The target is a B box-type domain-containing protein from Desulfarculaceae, possibly a single domain of it: MNMQDFCRNHPDRPATAHCQKYGYGYCDECLETDPHCSEPEIYCKFRPQCVINFQAKENRRAARQAGA

The starting design is a 94-residue minibinder: SDEDDDEELTEENIKIMIKQVAQIIINMAEKVKDDKDKARFARIIRRLLRGLSRKTKNNKELAKVIREILDEVNTGNFKKIAKLAKKLIEILES

Predicted complex (target, then binder):
Amino acid sequence: MNMQDFCRNHPDRPATAHCQKYGYGYCDECLETDPHCSEPEIYCKFRPQCVINFQAKENRRAARQAGA
Amino acid sequence: SDEDDDEELTEENIKIMIKQVAQIIINMAEKVKDDKDKARFARIIRRLLRGLSRKTKNNKELAKVIREILDEVNTGNFKKIAKLAKKLIEILES
Repeated sequence: MNMQDFCRNHPDRPATAHCQKYGYGYCDECLETDPHCSEPEIYCKFRPQCVINFQAKENRRAARQAGA
Repeated sequence: SDEDDDEELTEENIKIMIKQVAQIIINMAEKVKDDKDKARFARIIRRLLRGLSRKTKNNKELAKVIREILDEVNTGNFKKIAKLAKKLIEILES
């Protein structure tokens, strides 16, 4: 499995984090705004340790805390 | 509500995630060029580490270093942030 050098969603930007299942890269903009698994409804053995999924959860938590 | 993903993660999975996050932080510190980068990286790091801090309450050594990184995020000293992230990896590999 090769980790991609560039963001899956922004091909001109370097990857900051990776999906462990497919090696998909995600840039810092993706991590800040809308990180998400490409296949959220399919079983993934990496999901409990997945930084992409974890960051998505933490972004949602931060949004709830800020949404006054 | 204040409760968020209360899913129980194993200690092993939390440590694997911390190592991944530490490497992300080290790579960000190598790439930081200007105040725009510093602000963006600080936002990402802060959110990740606040989340991990909640998952590491029972590991004083990791929690202390995570807190130190969180404090340094406010100063923008990415060289020190990177050194602290390397310390996380050393703890996890000891």

The site includes a largely nonpolar patch formed by target Ala17, Leu31, Pro48, Val51 and Phe54, bordered by the target's acidic Asp28, Glu32 and Glu58. The binder meets it with two helices and an N-terminal loop. All structures and binding effects here are computed estimates that only experiments could confirm. Each variant carries substitutions in the binder and is compared with the working design, the best so far, from which it is made.

Problem: What happens with lysine in place of Glu3 and asparagine in place of Glu7 in the loop, plus valine in place of Leu52 in helix 2?

Solution: Predicted binding is about the same, so the starting design stays. Neither new loop residue holds a steady contact. The shorter valine only grazes target Phe54, against which leucine packs, but binder Lys31 gains a salt bridge to target Asp28, which may compensate.

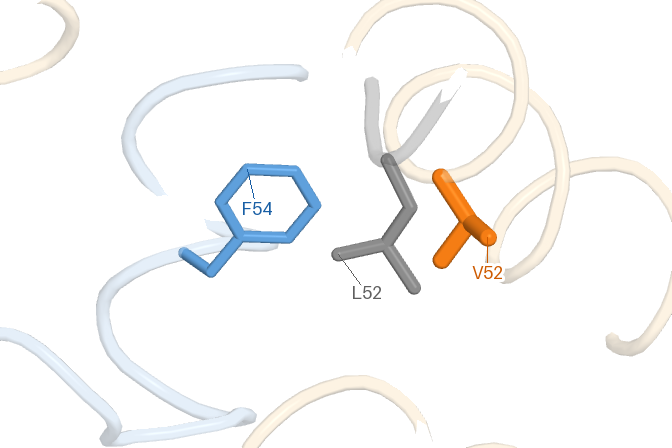
Valine in place of Leu52 near target Phe54, with the old side chain gray, the new one orange and the target blue. Only one of the repeated predictions is pictured each time, with dashes for its possible hydrogen bonds; only those that persist from model to model count as bonds in the text.

Problem: How does the loop respond to phenylalanine in place of Glu3 and tyrosine in place of Glu7?

Solution: The variant scores level with the working design and is dropped. The glutamates have little contact to lose, and neither ring settles on the target.

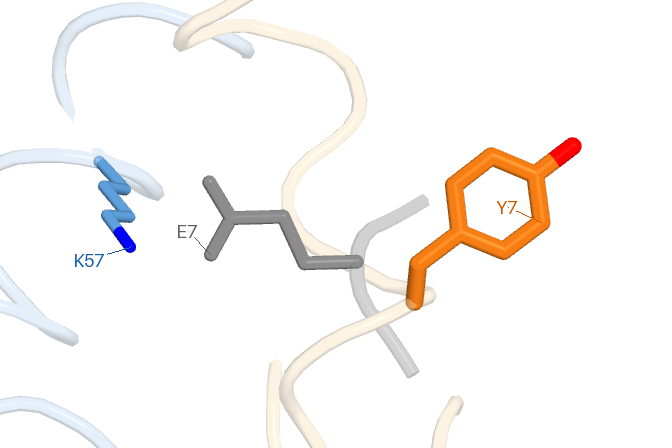
Tyrosine in place of Glu7, with target Lys57.

Problem: What follows from alanine in place of loop residue Asp2, with glutamine in place of Arg47 and lysine in place of Leu48 in helix 2?

Solution: The modelled interface deteriorates. Binder positions 2 and 47 lose hydrogen bonds to target Arg61 and Asn59, respectively. Leu48 rests against target Phe54 and Gln55, which lysine only brushes. A charge probably suits this greasy spot poorly, though its effect is not isolated.

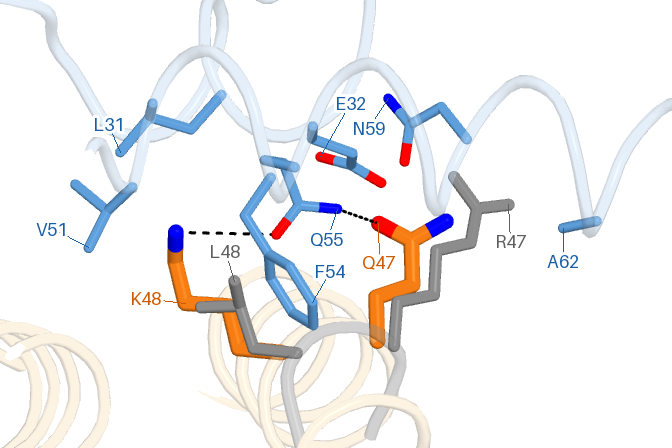
Glutamine in place of Arg47 and lysine in place of Leu48, with target Phe54, Gln55 and Asn59.

Problem: What about proline in place of Asn13 in helix 1, with phenylalanine in place of Leu48 and lysine in place of Leu52?

Solution: This variant is predicted to bind far worse, and it docks differently. Position 13 leaves target Pro48 and Gln49, and position 52 leaves target Phe54, although the new phenylalanine still reaches that ring. Added bulk, a new charge and a constrained backbone could each contribute.

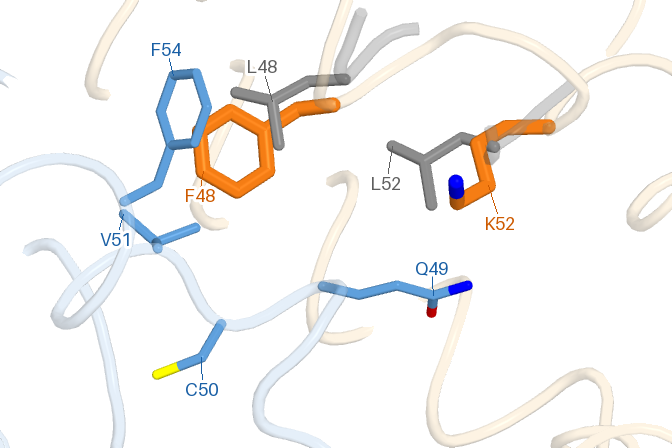
Phenylalanine in place of Leu48 and lysine in place of Leu52 near target Gln49, Val51 and Phe54, with the old binder overlaid on the new pose.

Problem: How do phenylalanine in place of Ile24 in helix 1 and tyrosine in place of Arg47 fare?

Solution: They come out behind in the prediction. Phe24 extends its packing from target Ala17 to Thr16 and Leu31, while Tyr47 stays against target Asn59 but lacks arginine's hydrogen bond. Touching more residues need not mean fitting better.

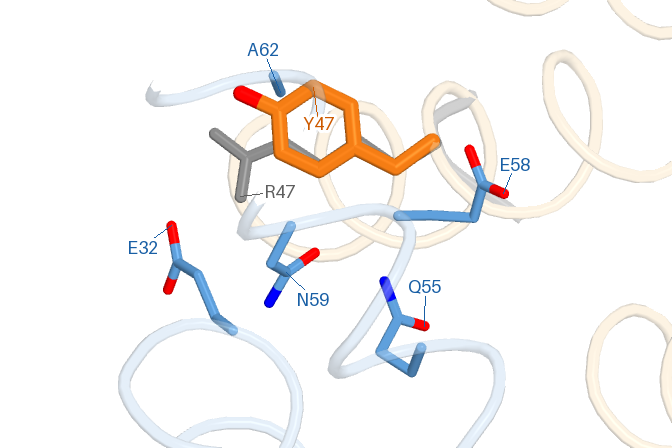
Tyrosine in place of Arg47, with target Glu58, Asn59 and Ala62.

Problem: What comes of isoleucine in place of Gln20 in helix 1 and asparagine in place of Ile44 in helix 2?

Solution: The prediction hardly moves. Ile20 keeps contact with target Val51 but cannot hydrogen-bond through its side chain to the backbone of target Gln49. Asn44 retains target Asp28 while losing Leu31 and Glu32. The contacts do not explain why these losses are tolerated.

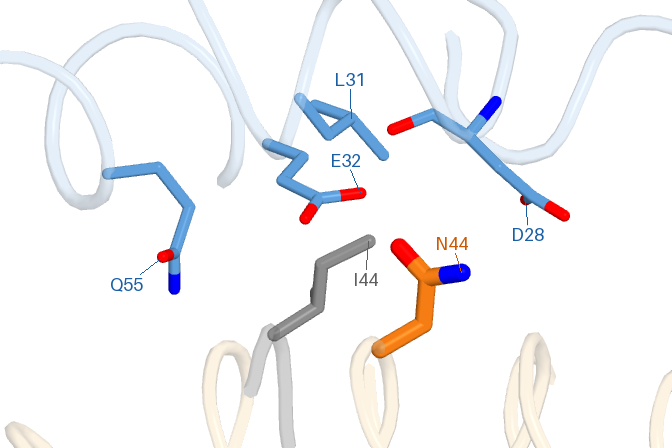
Asparagine in place of Ile44, with target Asp28, Leu31 and Glu32.

Problem: What is the effect of tyrosine in place of Leu9 in the loop and serine in place of Met17 in helix 1?

Solution: The pair is predicted to impair binding, leaving the starting design in use. Tyr9 lies on target Pro48 as leucine does. Ser17 gains a hydrogen bond to the backbone of target Gln49 but gives up methionine's packing against that residue and target Phe54. Either substitution could be responsible.

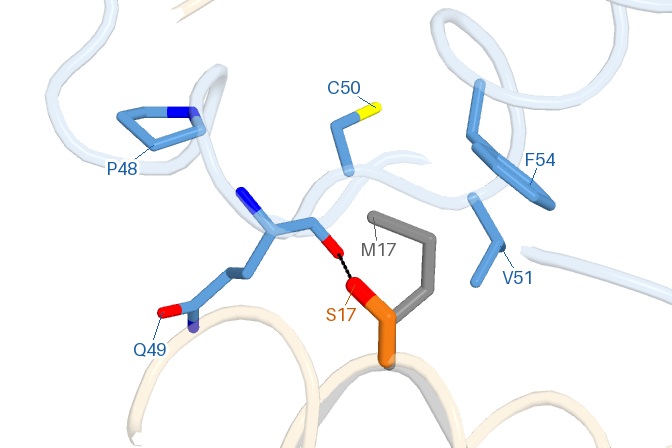
Serine in place of Met17, with target Gln49 and Phe54.

Problem: What happens with threonine in place of Ile24 and leucine in place of Ile44, one in each helix?

Solution: The modelled interface improves greatly, and this becomes the working design. The smaller Thr24 sits lightly by target Ala17, where isoleucine packs. Leu44 keeps target Leu31 and Glu32 while releasing Asp28. Hydrogen bonds appear from binder Asn27 to the backbone of target Thr16, and between the two chains' Gln20 residues. Less bulk and different branching may let the helices settle more comfortably, but neither substitution can be credited alone.

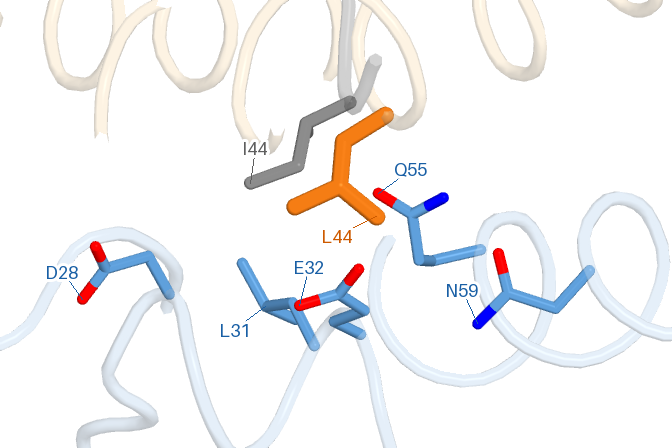
Leucine in place of Ile44, with target Asp28, Leu31 and Glu32.

Problem: How does helix 1 take to leucine in place of Met17 and asparagine in place of Gln20?

Solution: The variant is predicted to bind better and is carried forward. Leu17 preserves the packing against target Gln49 and Phe54 with a less flexible side chain. The shorter Asn20 trades contacts with target Gln20 and Val51 for a hydrogen bond to the backbone of target Gln49. Both may lose less freedom on docking.

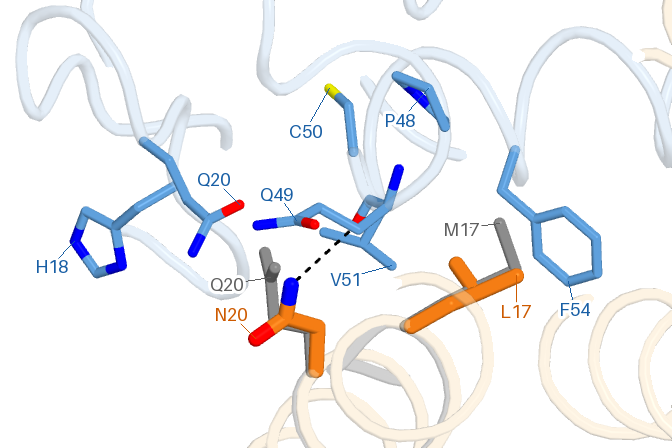
Leucine in place of Met17 and asparagine in place of Gln20, with target Gln20, Gln49, Val51 and Phe54.

Problem: What do tyrosine in place of Asp4 and methionine in place of Glu7 do in the loop, alongside isoleucine in place of Asn13?

Solution: The modelled interface is about as good as before, and the working design stands. Tyr4 only skims target Lys57, and Met7 finds no lasting partner. Ile13 exchanges a hydrogen bond to target Gln49 for packing, apparently an even trade.

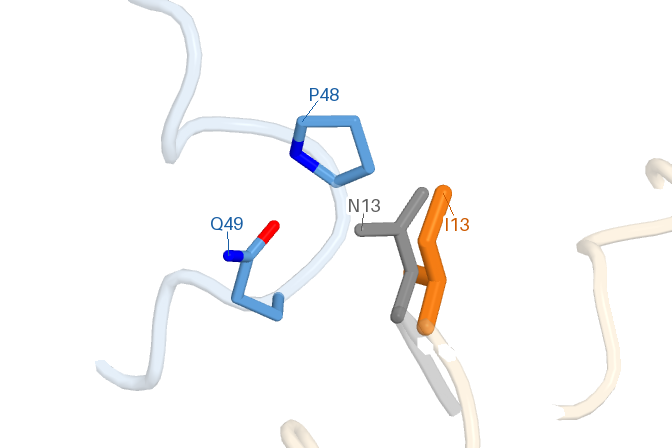
Isoleucine in place of Asn13, with target Pro48 and Gln49.

Problem: In helix 2, what results from phenylalanine in place of Arg47, alanine in place of Arg54 and proline in place of Lys55?

Solution: The variant scores far below the working design. It loses, respectively, a hydrogen bond to target Asn59, a salt bridge to target Glu58 and packing against target Phe54. Proline may also distort the helix, compounding these losses.

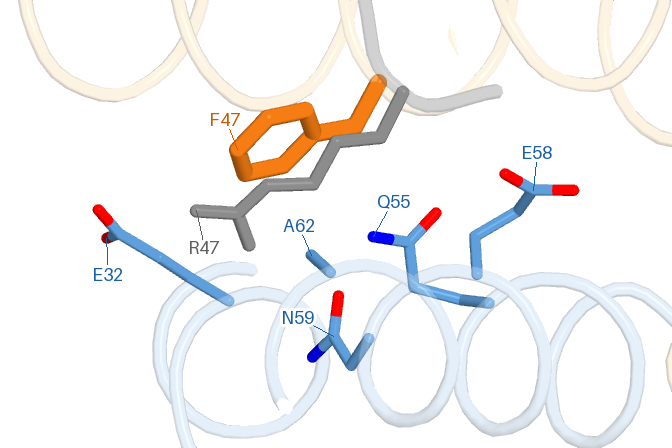
Phenylalanine in place of Arg47, with target Gln55, Glu58 and Asn59.

Problem: Where do methionine in place of Leu9 and glutamate in place of Asn20 lead?

Solution: Predicted binding is essentially unchanged, and neither is kept. Met9 still covers target Pro48. Glu20 cannot donate asparagine's hydrogen bond to the backbone of target Gln49, but lies against target Gln20 and Val51, while binder Asp6 gains a salt bridge to target Lys57.

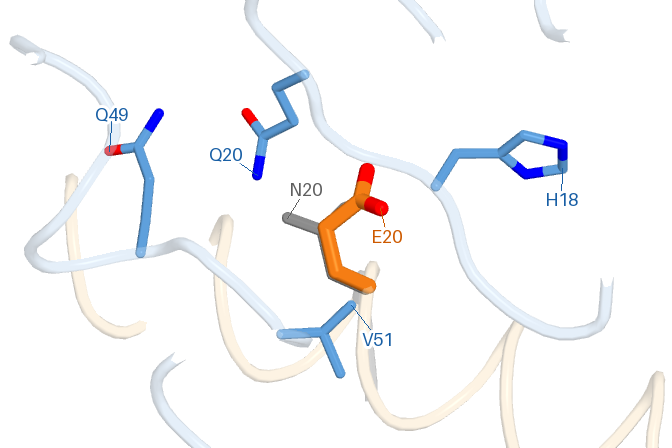
Glutamate in place of Asn20, with target Gln20, Gln49 and Val51.

Problem: How do the helices respond to alanine in place of Leu17 and proline in place of Arg47?

Solution: The variant roughly ties in the prediction and is set aside. Ala17 no longer reaches target Phe54, and Pro47 loses the hydrogen bond to target Asn59. Proline does meet target Glu58 and Ala62, and binder Leu44 gains a backbone hydrogen bond to target Gln55, perhaps offsetting the losses.

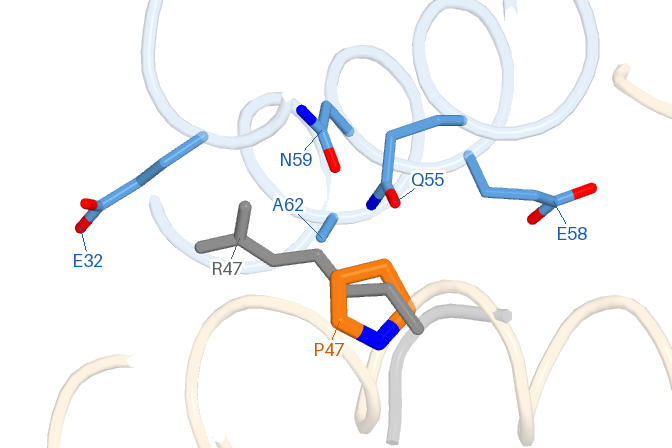
Proline in place of Arg47, with target Glu58, Asn59 and Ala62.

Problem: What about aspartate in place of Glu3 in the loop, with aspartate in place of Asn13 and valine in place of Lys31 in helix 1?

Solution: This combination comes out ahead in the prediction and becomes the working design. Asp3 has no stable contact. Asp13 keeps the hydrogen bond to target Gln49 and adds packing there. Val31 swaps lysine's hydrogen bond to target Thr16 for nonpolar contact with target Pro14. The helix substitutions seem the likelier contributors, though neither is tested alone.

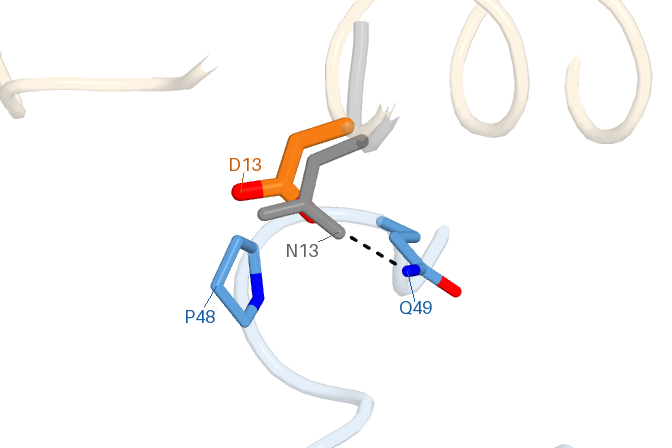
Aspartate in place of Asn13, with target Pro48 and Gln49.

Problem: What follows from tryptophan in place of Leu9, with isoleucine in place of Asp13 and glutamine in place of Ile16 in helix 1?

Solution: The variant scores on a par with the working design, which stays. Trp9 and Ile13 still touch target Pro48, and Gln16 still touches target Gln49, although position 13 loses its hold on that residue. This edge seems to accept varied side chains.

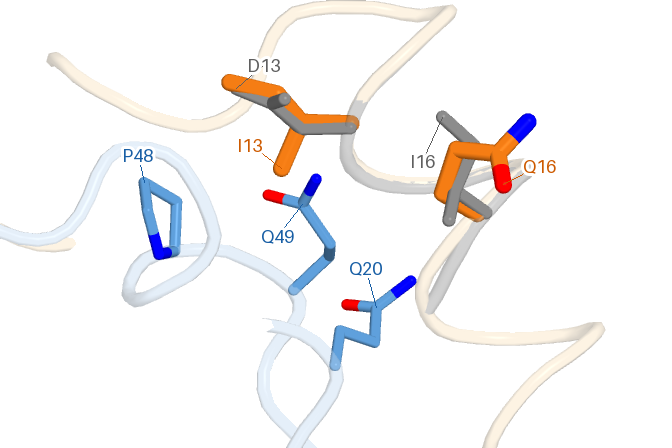
Isoleucine in place of Asp13 and glutamine in place of Ile16, with target Pro48 and Gln49.

Problem: How do isoleucine in place of Thr24 and leucine in place of Asn27 in helix 1 combine with lysine in place of Arg40 in helix 2?

Solution: Together they are predicted to impair binding severely. Ile24 adds packing against target Thr16 and Val51, but Leu27 cannot make asparagine's hydrogen bond to the backbone of target Thr16. Lys40 forms a salt bridge with target Glu29 instead of Asp28 and Glu32. Depriving the target strand of a polar partner is one plausible cost.

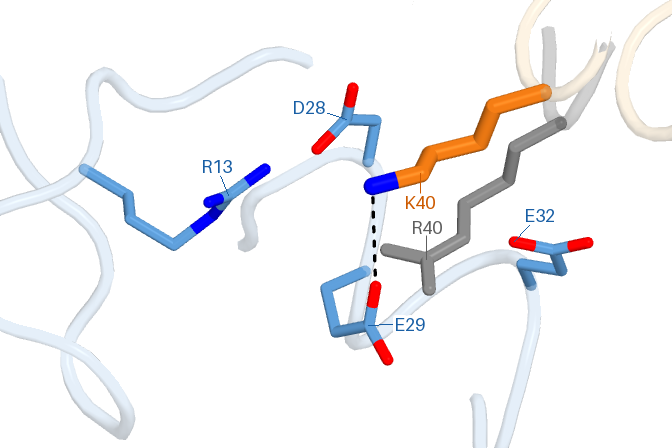
Lysine in place of Arg40, with target Asp28, Glu29 and Glu32.

Problem: What happens when helix 2 has isoleucine in place of Arg43, asparagine in place of Arg54 and leucine in place of Lys55?

Solution: Predicted binding holds steady, and the variant is not adopted. The arginines' salt bridges to target Glu32 and Glu58 vanish, while Leu55 maintains contact with target Phe54. These bridges may be worth little, and removing Arg54 also removes a like charge near target Arg61.

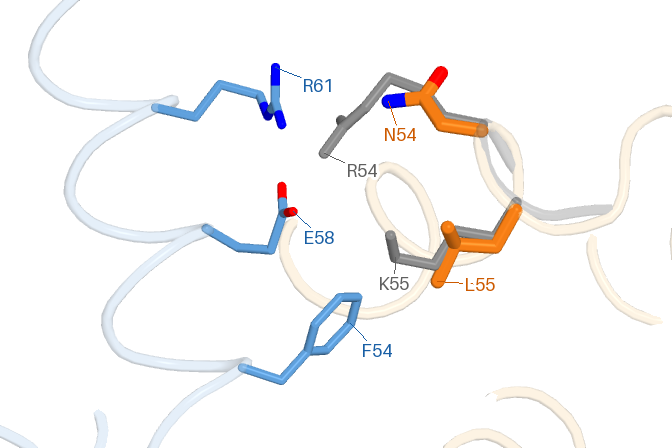
Asparagine in place of Arg54 and leucine in place of Lys55, with target Phe54, Glu58 and Arg61.

Problem: What is the effect of proline in place of Glu7 and glutamine in place of Leu48?

Solution: The modelled interface deteriorates sharply, and the binder shifts position. Pro7 loses the salt bridge that Glu7 makes to target Lys57 in the working design. Gln48 leaves target Phe54 and Gln55 for Val51. Since earlier variants tolerate changes at position 7, losing the nonpolar leucine is the likelier cause.

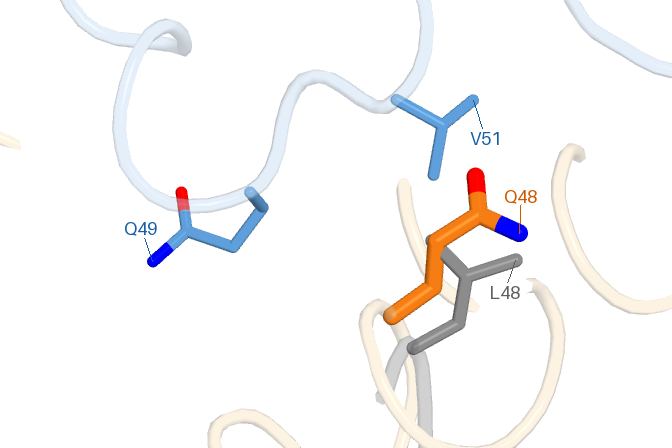
Glutamine in place of Leu48 near target Gln49 and Val51, with the old binder overlaid on the new pose.

Problem: What comes of tyrosine in place of Asp4 together with lysine in place of Arg40?

Solution: The prediction is much the same, so the working design remains. Tyr4 hardly reaches the target, and Lys40 pairs with target Asp28 and Glu29 where arginine pairs with Asp28 and Glu32. This tolerance suggests that the earlier large drop with Lys40 owes more to the accompanying Ile24 and Leu27.

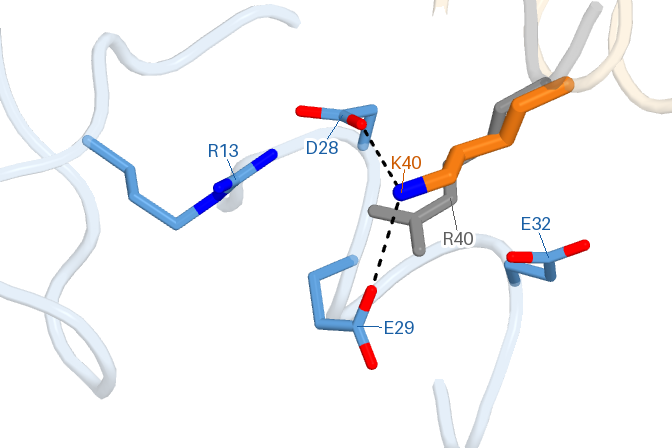
Lysine in place of Arg40, with target Arg13, Asp28, Glu29 and Glu32.

The best design overall is: SDDDDDEELTEEDIKILIKNVAQTIINMAEVVKDDKDKARFARLIRRLLRGLSRKTKNNKELAKVIREILDEVNTGNFKKIAKLAKKLIEILES

It carries Asp3, Asp13, Leu17, Asn20, Thr24, Val31 and Leu44, and is predicted to bind far better than the start, with a confidently modelled interface.

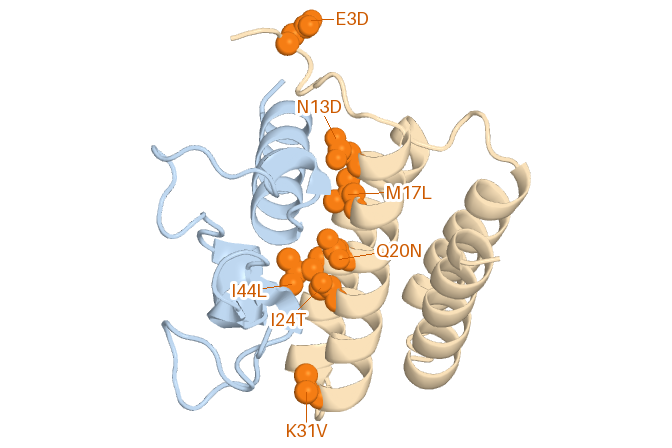
The final complex, with the target pale blue, the binder pale orange and side chains that differ from the start as orange spheres.

The predictions favor a nonpolar center of moderate bulk, with binder Leu17, Val21, Leu48 and Leu52 around target Phe54, and binder Leu44 against target Leu31. Around it they favor compact polar side chains: binder Asp13 and Asn20 hydrogen-bonding to target Gln49, and binder Thr24 and Asn27 along the target strand at Ala17 and Thr16. Valine at binder position 31 suits target Pro14, and either arginine or lysine at position 40 serves the acidic patch around target Asp28. The binder's loop and the salt bridges from its Arg43 and Arg54 appear more forgiving.

Because the substitutions come in groups, these preferences are inferences. The predictions argue against making binder positions 24 and 27 both hydrophobic, against aromatic rings at 47 and proline at 55, and most consistently against replacing Leu48, where variants with charged, polar and aromatic side chains all fall behind.